User: The target is large ribosomal subunit protein bL21 from a Candidatus Kuenenbacteria bacterium.

Target sequence: MSKIAVVRTGGKQYVVKEKDTIKAEKLNLNVGDKLDLEVLMLGEEDGSKVEVGQPVLSTKSKAKVVEQGRAKKIRVVHYKNKTRQHKVYGHRQPFTKLEIESLG

Starting nanobody, numbered sequentially along the chain: QVQLQESGGGLVQPGGSLRLSCIASGRTLDNYFVGWFRQVPGKERTFVSGIFWELGSTYYVNSVKGRFTISRDRAKNTVYLQMNSLKPEDTAVYYCAAVQADSTKIYWGQGTQVTVSS

Co-folded model of the target and the binder:
């Protein structure tokens, strides 16, 4: 029986199990640093013993920073209404990869 | 007590679509998390998608992201699961479950069969 959780960090939510990794919005932390994540829901994967926060539970998920990096390039295009001039910029979204150590 | 009734299951070909409904009765779903789970015979039931009723925040397992959409209609006290681009691997009995905040009690529906086959 596996536990699952919905955790929140950087304004986004993730469905996770222990040992999962997620790519979150960049955090100013070092690889190896630990942090707490908000838990919105915690339960067994089969649906038993599900707890739901209002909006968060009092318990926290524990995570560790395993990587700091940048995502693949995305193209950013700017338009002007009266002229169709286009500028395309390379942009790589910074991320922090987290490994989930405990769910709550 | 909350009572849940699923509907909308059936037989479809791969690539087809179905919309499941979960109608709640007995009380409103204020402060509830409502989830869809699925079970293949001989296997344990697994989480598919969920929604916090008041907040409207939605959650999906990776295998269904981009293909399934969960939503709710507050006036009808109903949660939907729109399933597109169905694959044989999606074949299962789909259950709706509701959990009130800070409660460990789970209310389950009876399930609706979804079969994806040629």
């Amino acid at each position: 029986m596996s536990k699952i959780a919905v955790v929140r960090t950087g304004g986004k939510q993730y469905v996770v199990k222990e040992k999962d990794t997620i790519k979150a919005e960049k955090l100013n932390l070092n690889v190896g640093d630990k942090l707490d994540l908000e838990v919105l829901m915690l339960g067994e994967e089969d649906g038993s013993k599900v707890e739901v926060g209002q909006p968060v539970l009092s318990t926290k998920s524990k995570a560790k920073v395993v990587e700091q990096g940048r995502a693949k390039k995305i193209r950013v295009v700017h338009y002007k209404n009266k002229t169709r001039q286009h500028k395309v910029y390379g942009h790589r979204q910074p991320f922090t990869k987290l490994e989930i150590e405990s769910l709550g | 007590q909350v009572q849940l009734q699923e509907s909308g299951g059936g037989l479809v070909q791969p690539g087809g679509s179905l919309r499941l409904s979960c109608i709640a009765s007995g009380r409103t779903l204020d402060n509830y998390f409502v989830g869809w789970f699925r079970q293949v015979p001989g296997k344990e039931r697994t989480f598919v998608s969920g929604i916090f009723w008041e907040l409207g925040s939605t959650y999906y397992v990776n295998s269904v992201k981009g293909r399934f959409t969960i939503s709710r209609d507050r006036a009808k006290n109903t949660v939907y699961l729109q399933m597109n681009s169905l694959k044989p691997e999606d074949t299962a009995v789909y259950y709706c479950a509701a959990v009130q905040a800070d409660s460990t009690k789970i209310y389950w529906g009876q399930g609706t069969q979804v079969t994806v086959s040629s």

Advisor: All structures and binding effects discussed here come from computational prediction rather than measurement.

User: The first step is Y59L in the binder's CDR2, where the tyrosine rests against target V6, Q13 and L40. What happens?

Advisor: The substitution is predicted to boost binding greatly, and this design becomes the reference, the one to beat. L59 keeps V6 and Q13 and trades L40 for V15, while binder F52 gains contact with V6. A compact, nonpolar side chain probably fits these strand valines better than a long phenol.

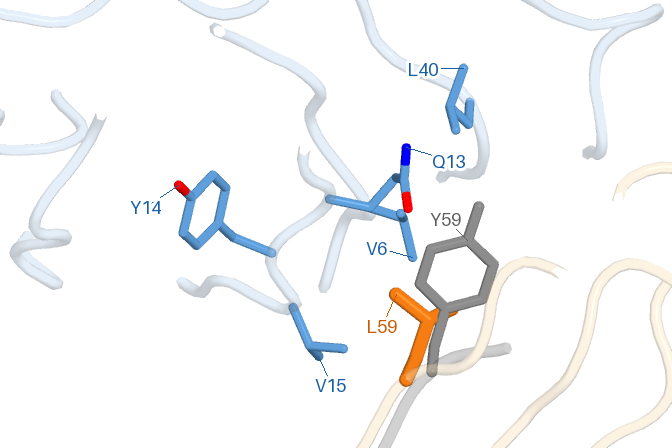
Y59L beside target V6, Q13, V15 and L40, with the old side chain gray, the new one orange and target residues blue. Only one of the repeated predictions is pictured each time, with dashes for its possible hydrogen bonds; a bond that most other predictions lack is treated as absent in the text.

User: What about F52Y, also in CDR2? The phenylalanine lies against target V6, L40 and V52.

Advisor: It underperforms badly in silico. Y52 retains only V52, and binder A101 loses its own contact with that valine. The added hydroxyl is probably hard to accommodate among hydrocarbon side chains that offer it no hydrogen bond.

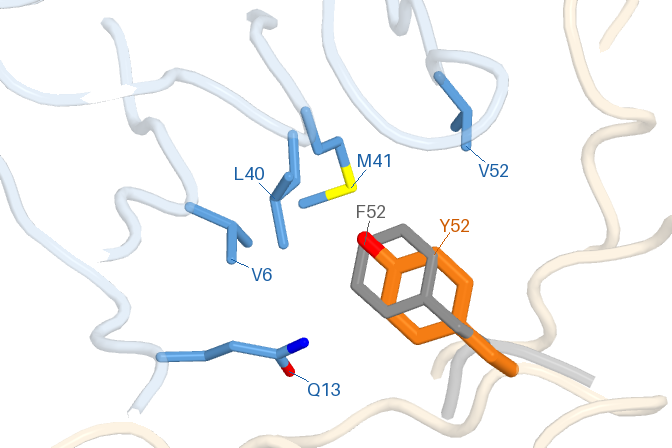
F52Y with target V6, L40, M41 and V52.

User: Next come V99I, A101P and D102E in CDR3. V99 touches target V50 and V52, A101 touches V52 and Q54, and D102 forms a backbone hydrogen bond with V52.

Advisor: Together they are predicted to diminish binding. I99 and E102 preserve their predecessors' contacts, but P101 keeps only Q54, and binder I106 shifts from target K49 to S48. The loop may sit less snugly, though no single substitution can be blamed.

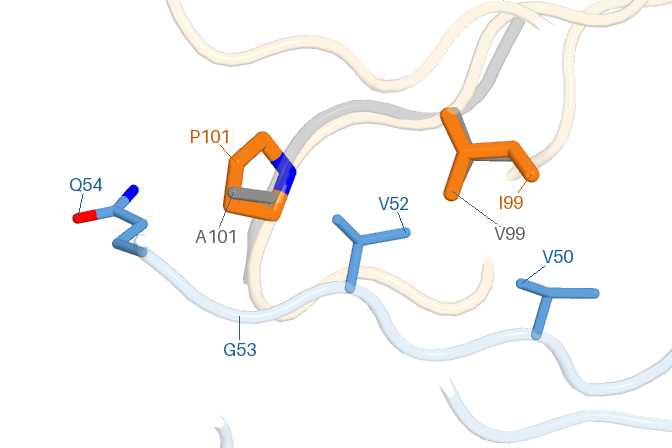
A101P and V99I near target V50, V52 and Q54.

User: How does S57R fare? This CDR2 serine only grazes target Q13.

Advisor: It underperforms the reference in silico. R57 lands close to target R8, and binder F52 loses V6. Repulsion between the positively charged arginines is the likely cost.

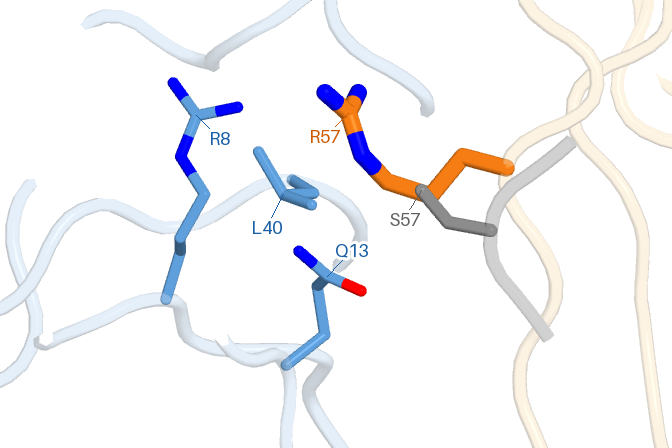
S57R with target R8, Q13 and L40.

User: And L59Q, replacing the leucine that meets target V6, Q13 and V15?

Advisor: The substitution is predicted to diminish binding. Q59 still touches both valines and hydrogen-bonds to Q13, as binder S57 now does too. Those bonds apparently fail to repay the cost of placing a polar amide against a nonpolar surface.

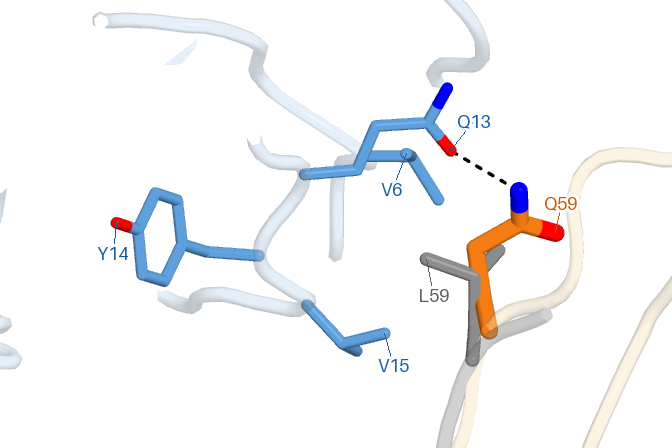
L59Q beside target V6, Q13 and V15.

User: Suppose L59Y, V99G and I106P go in together. L59 contacts target V6, Q13 and V15, V99 contacts V50 and V52, and I106 in CDR3 contacts K49 and V50.

Advisor: This combination underperforms severely in silico. The complex cannot be modelled reliably, so the new contacts are unknown. Restoring tyrosine undoes the earlier gain, while glycine and proline could disturb CDR3, but their shares cannot be separated here.

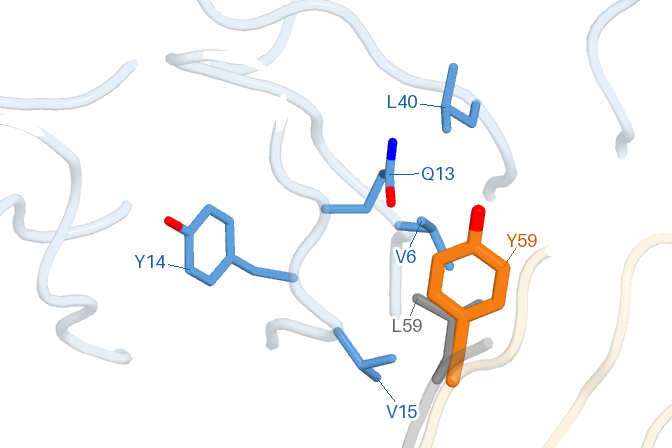
L59Y with target V6, Q13, V15 and L40.

User: What does F33Y do in CDR1, where the ring sits against target M41 and V52?

Advisor: It is predicted to diminish binding sharply, and no dependable binding arrangement emerges. As at binder position 52, the change is just a hydroxyl on a ring with nonpolar neighbors. Crowding or burial of that polar group is a plausible cause.

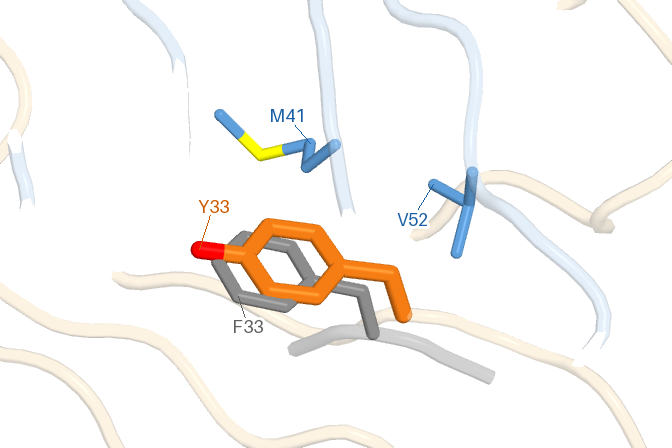
F33Y near target M41 and V52.

User: Also in CDR1, N31 brushes target Q54. What comes of N31S?

Advisor: Predicted binding is essentially unchanged, so the reference keeps N31. The serine makes no consistent contact with the target, suggesting that the asparagine's light touch contributes little.

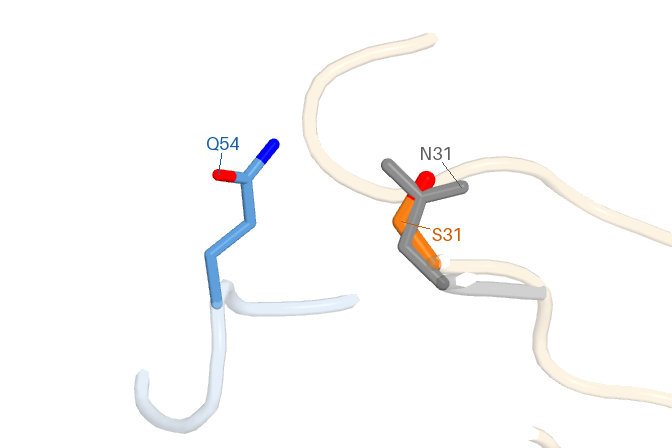
N31S near target Q54.

User: How about V99G alone, at the valine that meets target V50 and V52?

Advisor: By itself it underperforms heavily in silico, leaving the binder's placement uncertain. Glycine removes the hydrophobic side chain and makes the backbone more flexible, and either effect could unsettle CDR3. This substitution could therefore be enough to explain the earlier loss with L59Y and I106P.

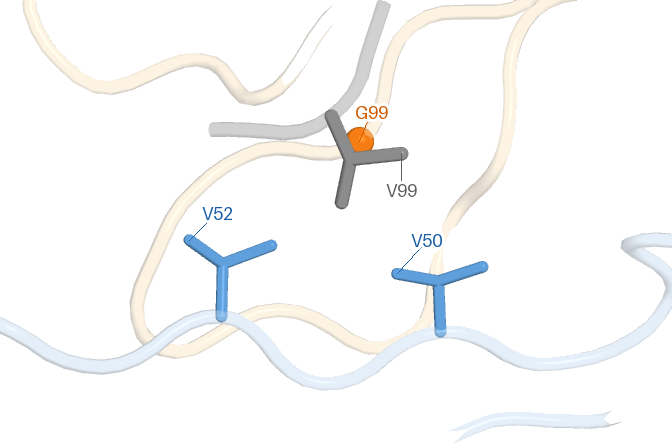
V99G with target V50 and V52.

User: The next step combines S57N, A101Y and S103Y. S57 lightly touches target Q13, A101 lies against V52 and Q54, and S103 skims V50.

Advisor: The set is predicted to diminish binding greatly, with no trustworthy model of the complex. Tyrosines in place of small CDR3 residues might crowd the target strand, but there are no contacts to confirm that or to clear N57.

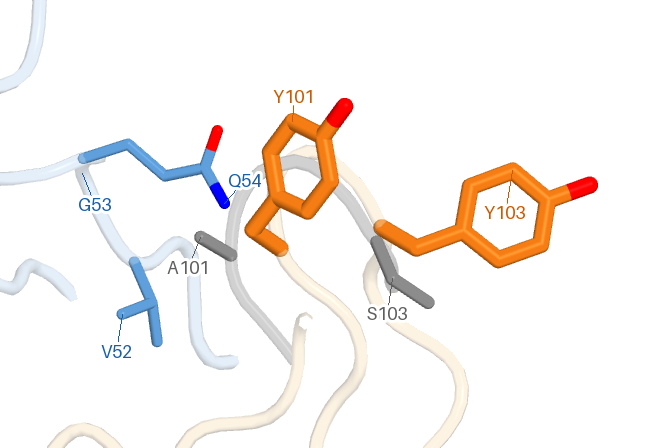
A101Y and S103Y near target V52, G53 and Q54.

User: What about F33K, F52S and V99F? All the original residues touch target V52, with F33 also reaching M41, F52 reaching V6 and L40, and V99 reaching V50.

Advisor: In silico, the variant underperforms by a wide margin and has no reliable docked position. It brings charge, a small polar group and extra bulk to one hydrophobic cluster, and any of these could disrupt it.

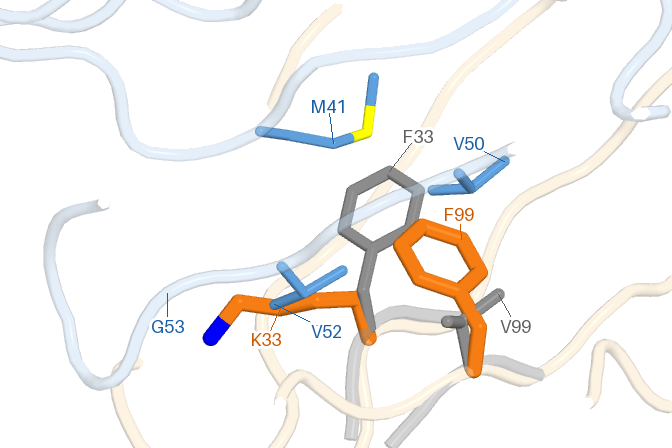
V99F and F33K, overlaid on the reference's pose, with target M41, V50 and V52.

User: Back at the serine that grazes target Q13, what does S57Y do?

Advisor: It is predicted to boost binding strongly, and joins L59 in the new reference. Y57 hydrogen-bonds to target R8 and lies against Q13 and L40. The ring probably covers surface that serine cannot reach, without arginine's repelling charge. Here a tyrosine hydroxyl has a polar partner, which the one at binder position 52 lacks.

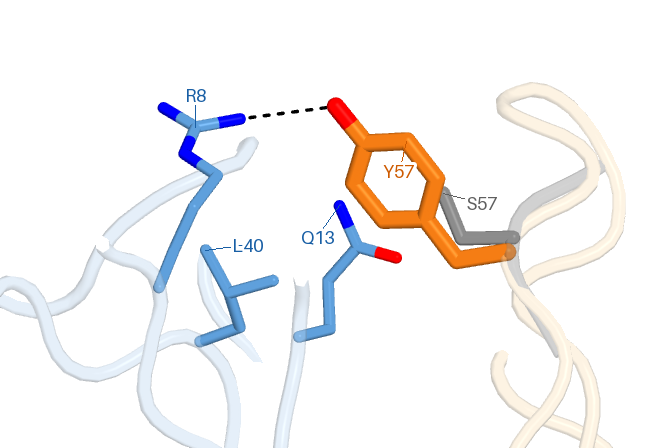
S57Y with target R8, Q13 and L40.

User: Now take V99K, D102T and I106F. V99 touches target V50 and V52, and I106 touches K49 and V50. In this reference, D102 has its backbone bond to V52 and also contacts and hydrogen-bonds to Q54.

Advisor: The trio underperforms drastically in silico, and the binding geometry is unresolved. A charged lysine facing the target's valines is a reasonable suspect, although the threonine or the bulky phenylalanine may contribute.

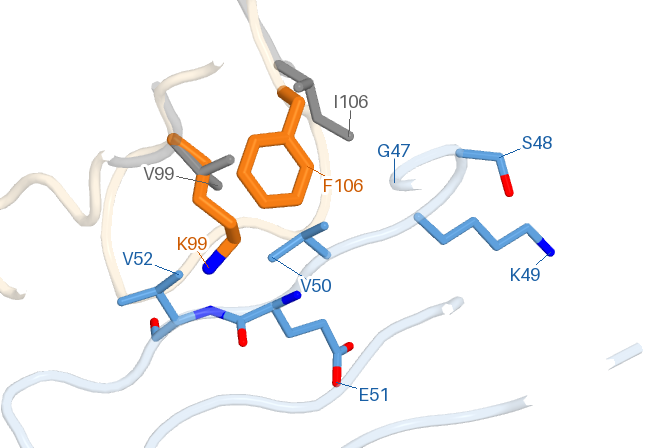
V99K and I106F, superimposed on the reference's pose, near target K49, V50 and V52.

User: What happens with L59E, at the leucine adjoining target V6, Q13 and V15?

Advisor: This is predicted to diminish binding markedly. E59 stays against the valines but loses Q13, while binder F52 picks up target M41. Shedding water from a carboxylate beside nonpolar residues is probably costly, which fits the milder setback with neutral glutamine.

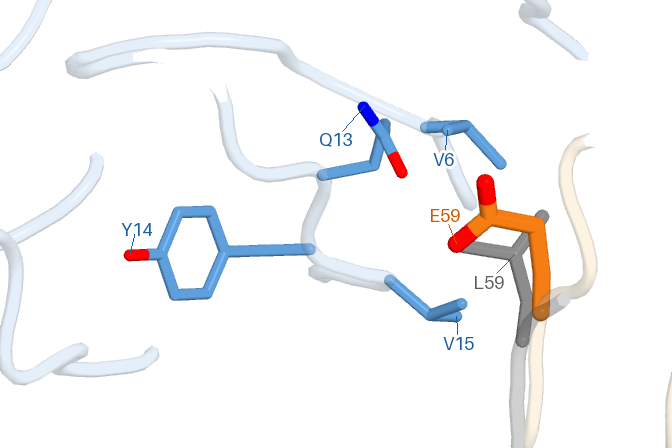
L59E beside target V6, Q13 and V15.

User: And N31F, where the asparagine makes only glancing contact with target Q54?

Advisor: It underperforms greatly in silico, with no credible bound arrangement. The old contact does not explain such a loss. Since serine is tolerated, a large ring may obstruct docking or reshape CDR1.

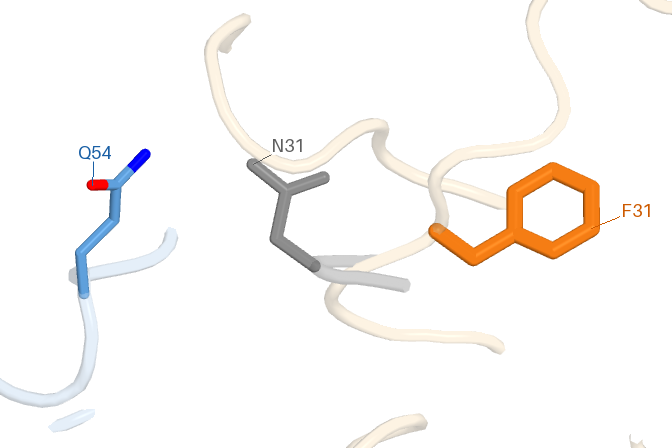
N31F, placed on the reference's pose, near target Q54.

User: Consider F33L, L59I and D102Q. F33 touches target M41 and V52, L59 touches V6, Q13 and V15, and D102 hydrogen-bonds to Q54 and the V52 backbone.

Advisor: They are predicted to diminish binding substantially. L33 keeps both partners, I59 loses Q13, and Q102 retains the backbone bond and touches Q54 without hydrogen-bonding to it. Elsewhere, binder L55 gains target P55, while binder R45 and I106 lose contact with D46 and K49, respectively. Small losses of fit may add up, but no substitution is isolated.

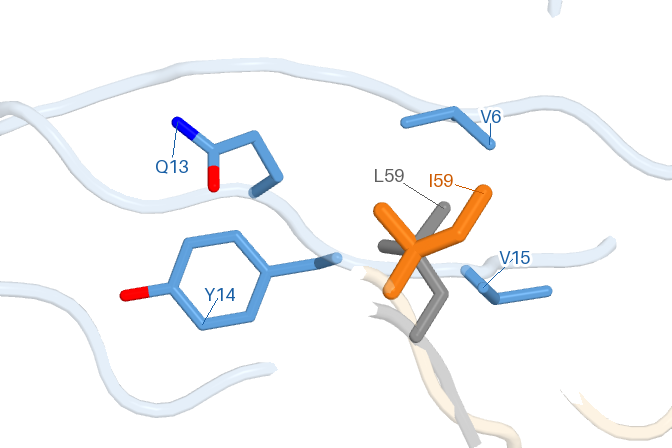
L59I with target V6, Q13 and V15.

User: What about T58H, D102G and I106V? T58 in CDR2 has no persistent target contact, D102 bonds to target Q54 and the V52 backbone, and I106 lies against K49 and V50.

Advisor: This set outperforms the reference in silico and is carried forward. H58 likewise stays clear of the target, G102 keeps only the backbone bond, and V106 touches only V50. Binder A101 also loses V52. These reduced contacts do not explain the gain. Smaller side chains might let CDR3 settle more comfortably, but the credit belongs to the set.

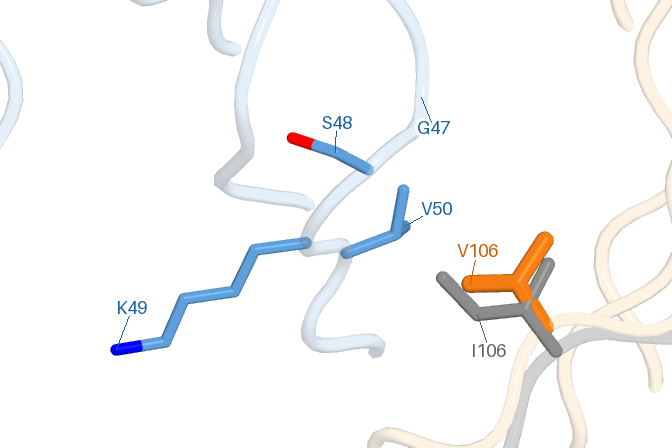
I106V near target S48, K49 and V50.

User: Which design comes out best overall?

Advisor: That last one, carrying Y59L, S57Y, T58H, D102G and I106V. It far outperforms the starting nanobody in silico, and its interface is modelled with confidence.

Final sequence: QVQLQESGGGLVQPGGSLRLSCIASGRTLDNYFVGWFRQVPGKERTFVSGIFWELGYHLYVNSVKGRFTISRDRAKNTVYLQMNSLKPEDTAVYYCAAVQAGSTKVYWGQGTQVTVSS

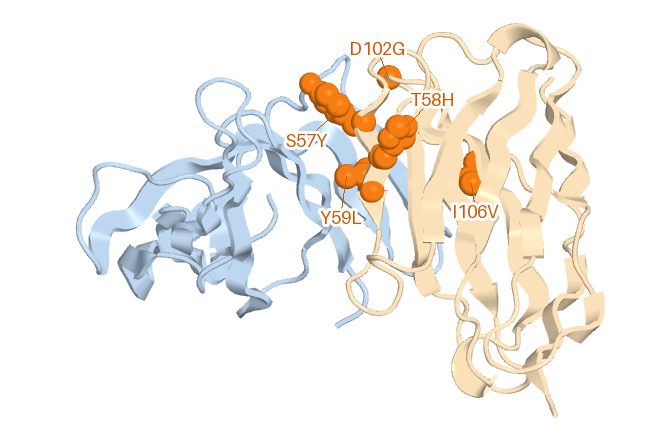
The final complex, with the target pale blue, the binder pale orange and side chains that differ from the start as orange spheres.

User: So what does this target want from a binder?

Advisor: The predictions favor nonpolar side chains of the right shape over its hydrophobic strands. That means binder F33 against target M41 and V52, F52 against V6 and L40, L59 against V6 and V15, and V99 against V50 and V52. Beside this patch, they favor tyrosine at binder position 57, lying over target Q13 and L40 and hydrogen-bonding to R8.

Binder position 102 supplies a backbone bond to target V52, which even glycine can make, and valine at 106 suffices to contact V50. The framework contributes too, though no step varies it. Binder F47 meets target I4 and V15 and bonds to the E45 backbone, while F37, R45, T46 and W108 line the target's loop from E45 to G47.

The predictions argue against hydroxyls on the binder's rings at 33 and 52, polar or charged residues at 59, glycine at 99, a bulky ring at 31, and positive charge at 57 beside target R8.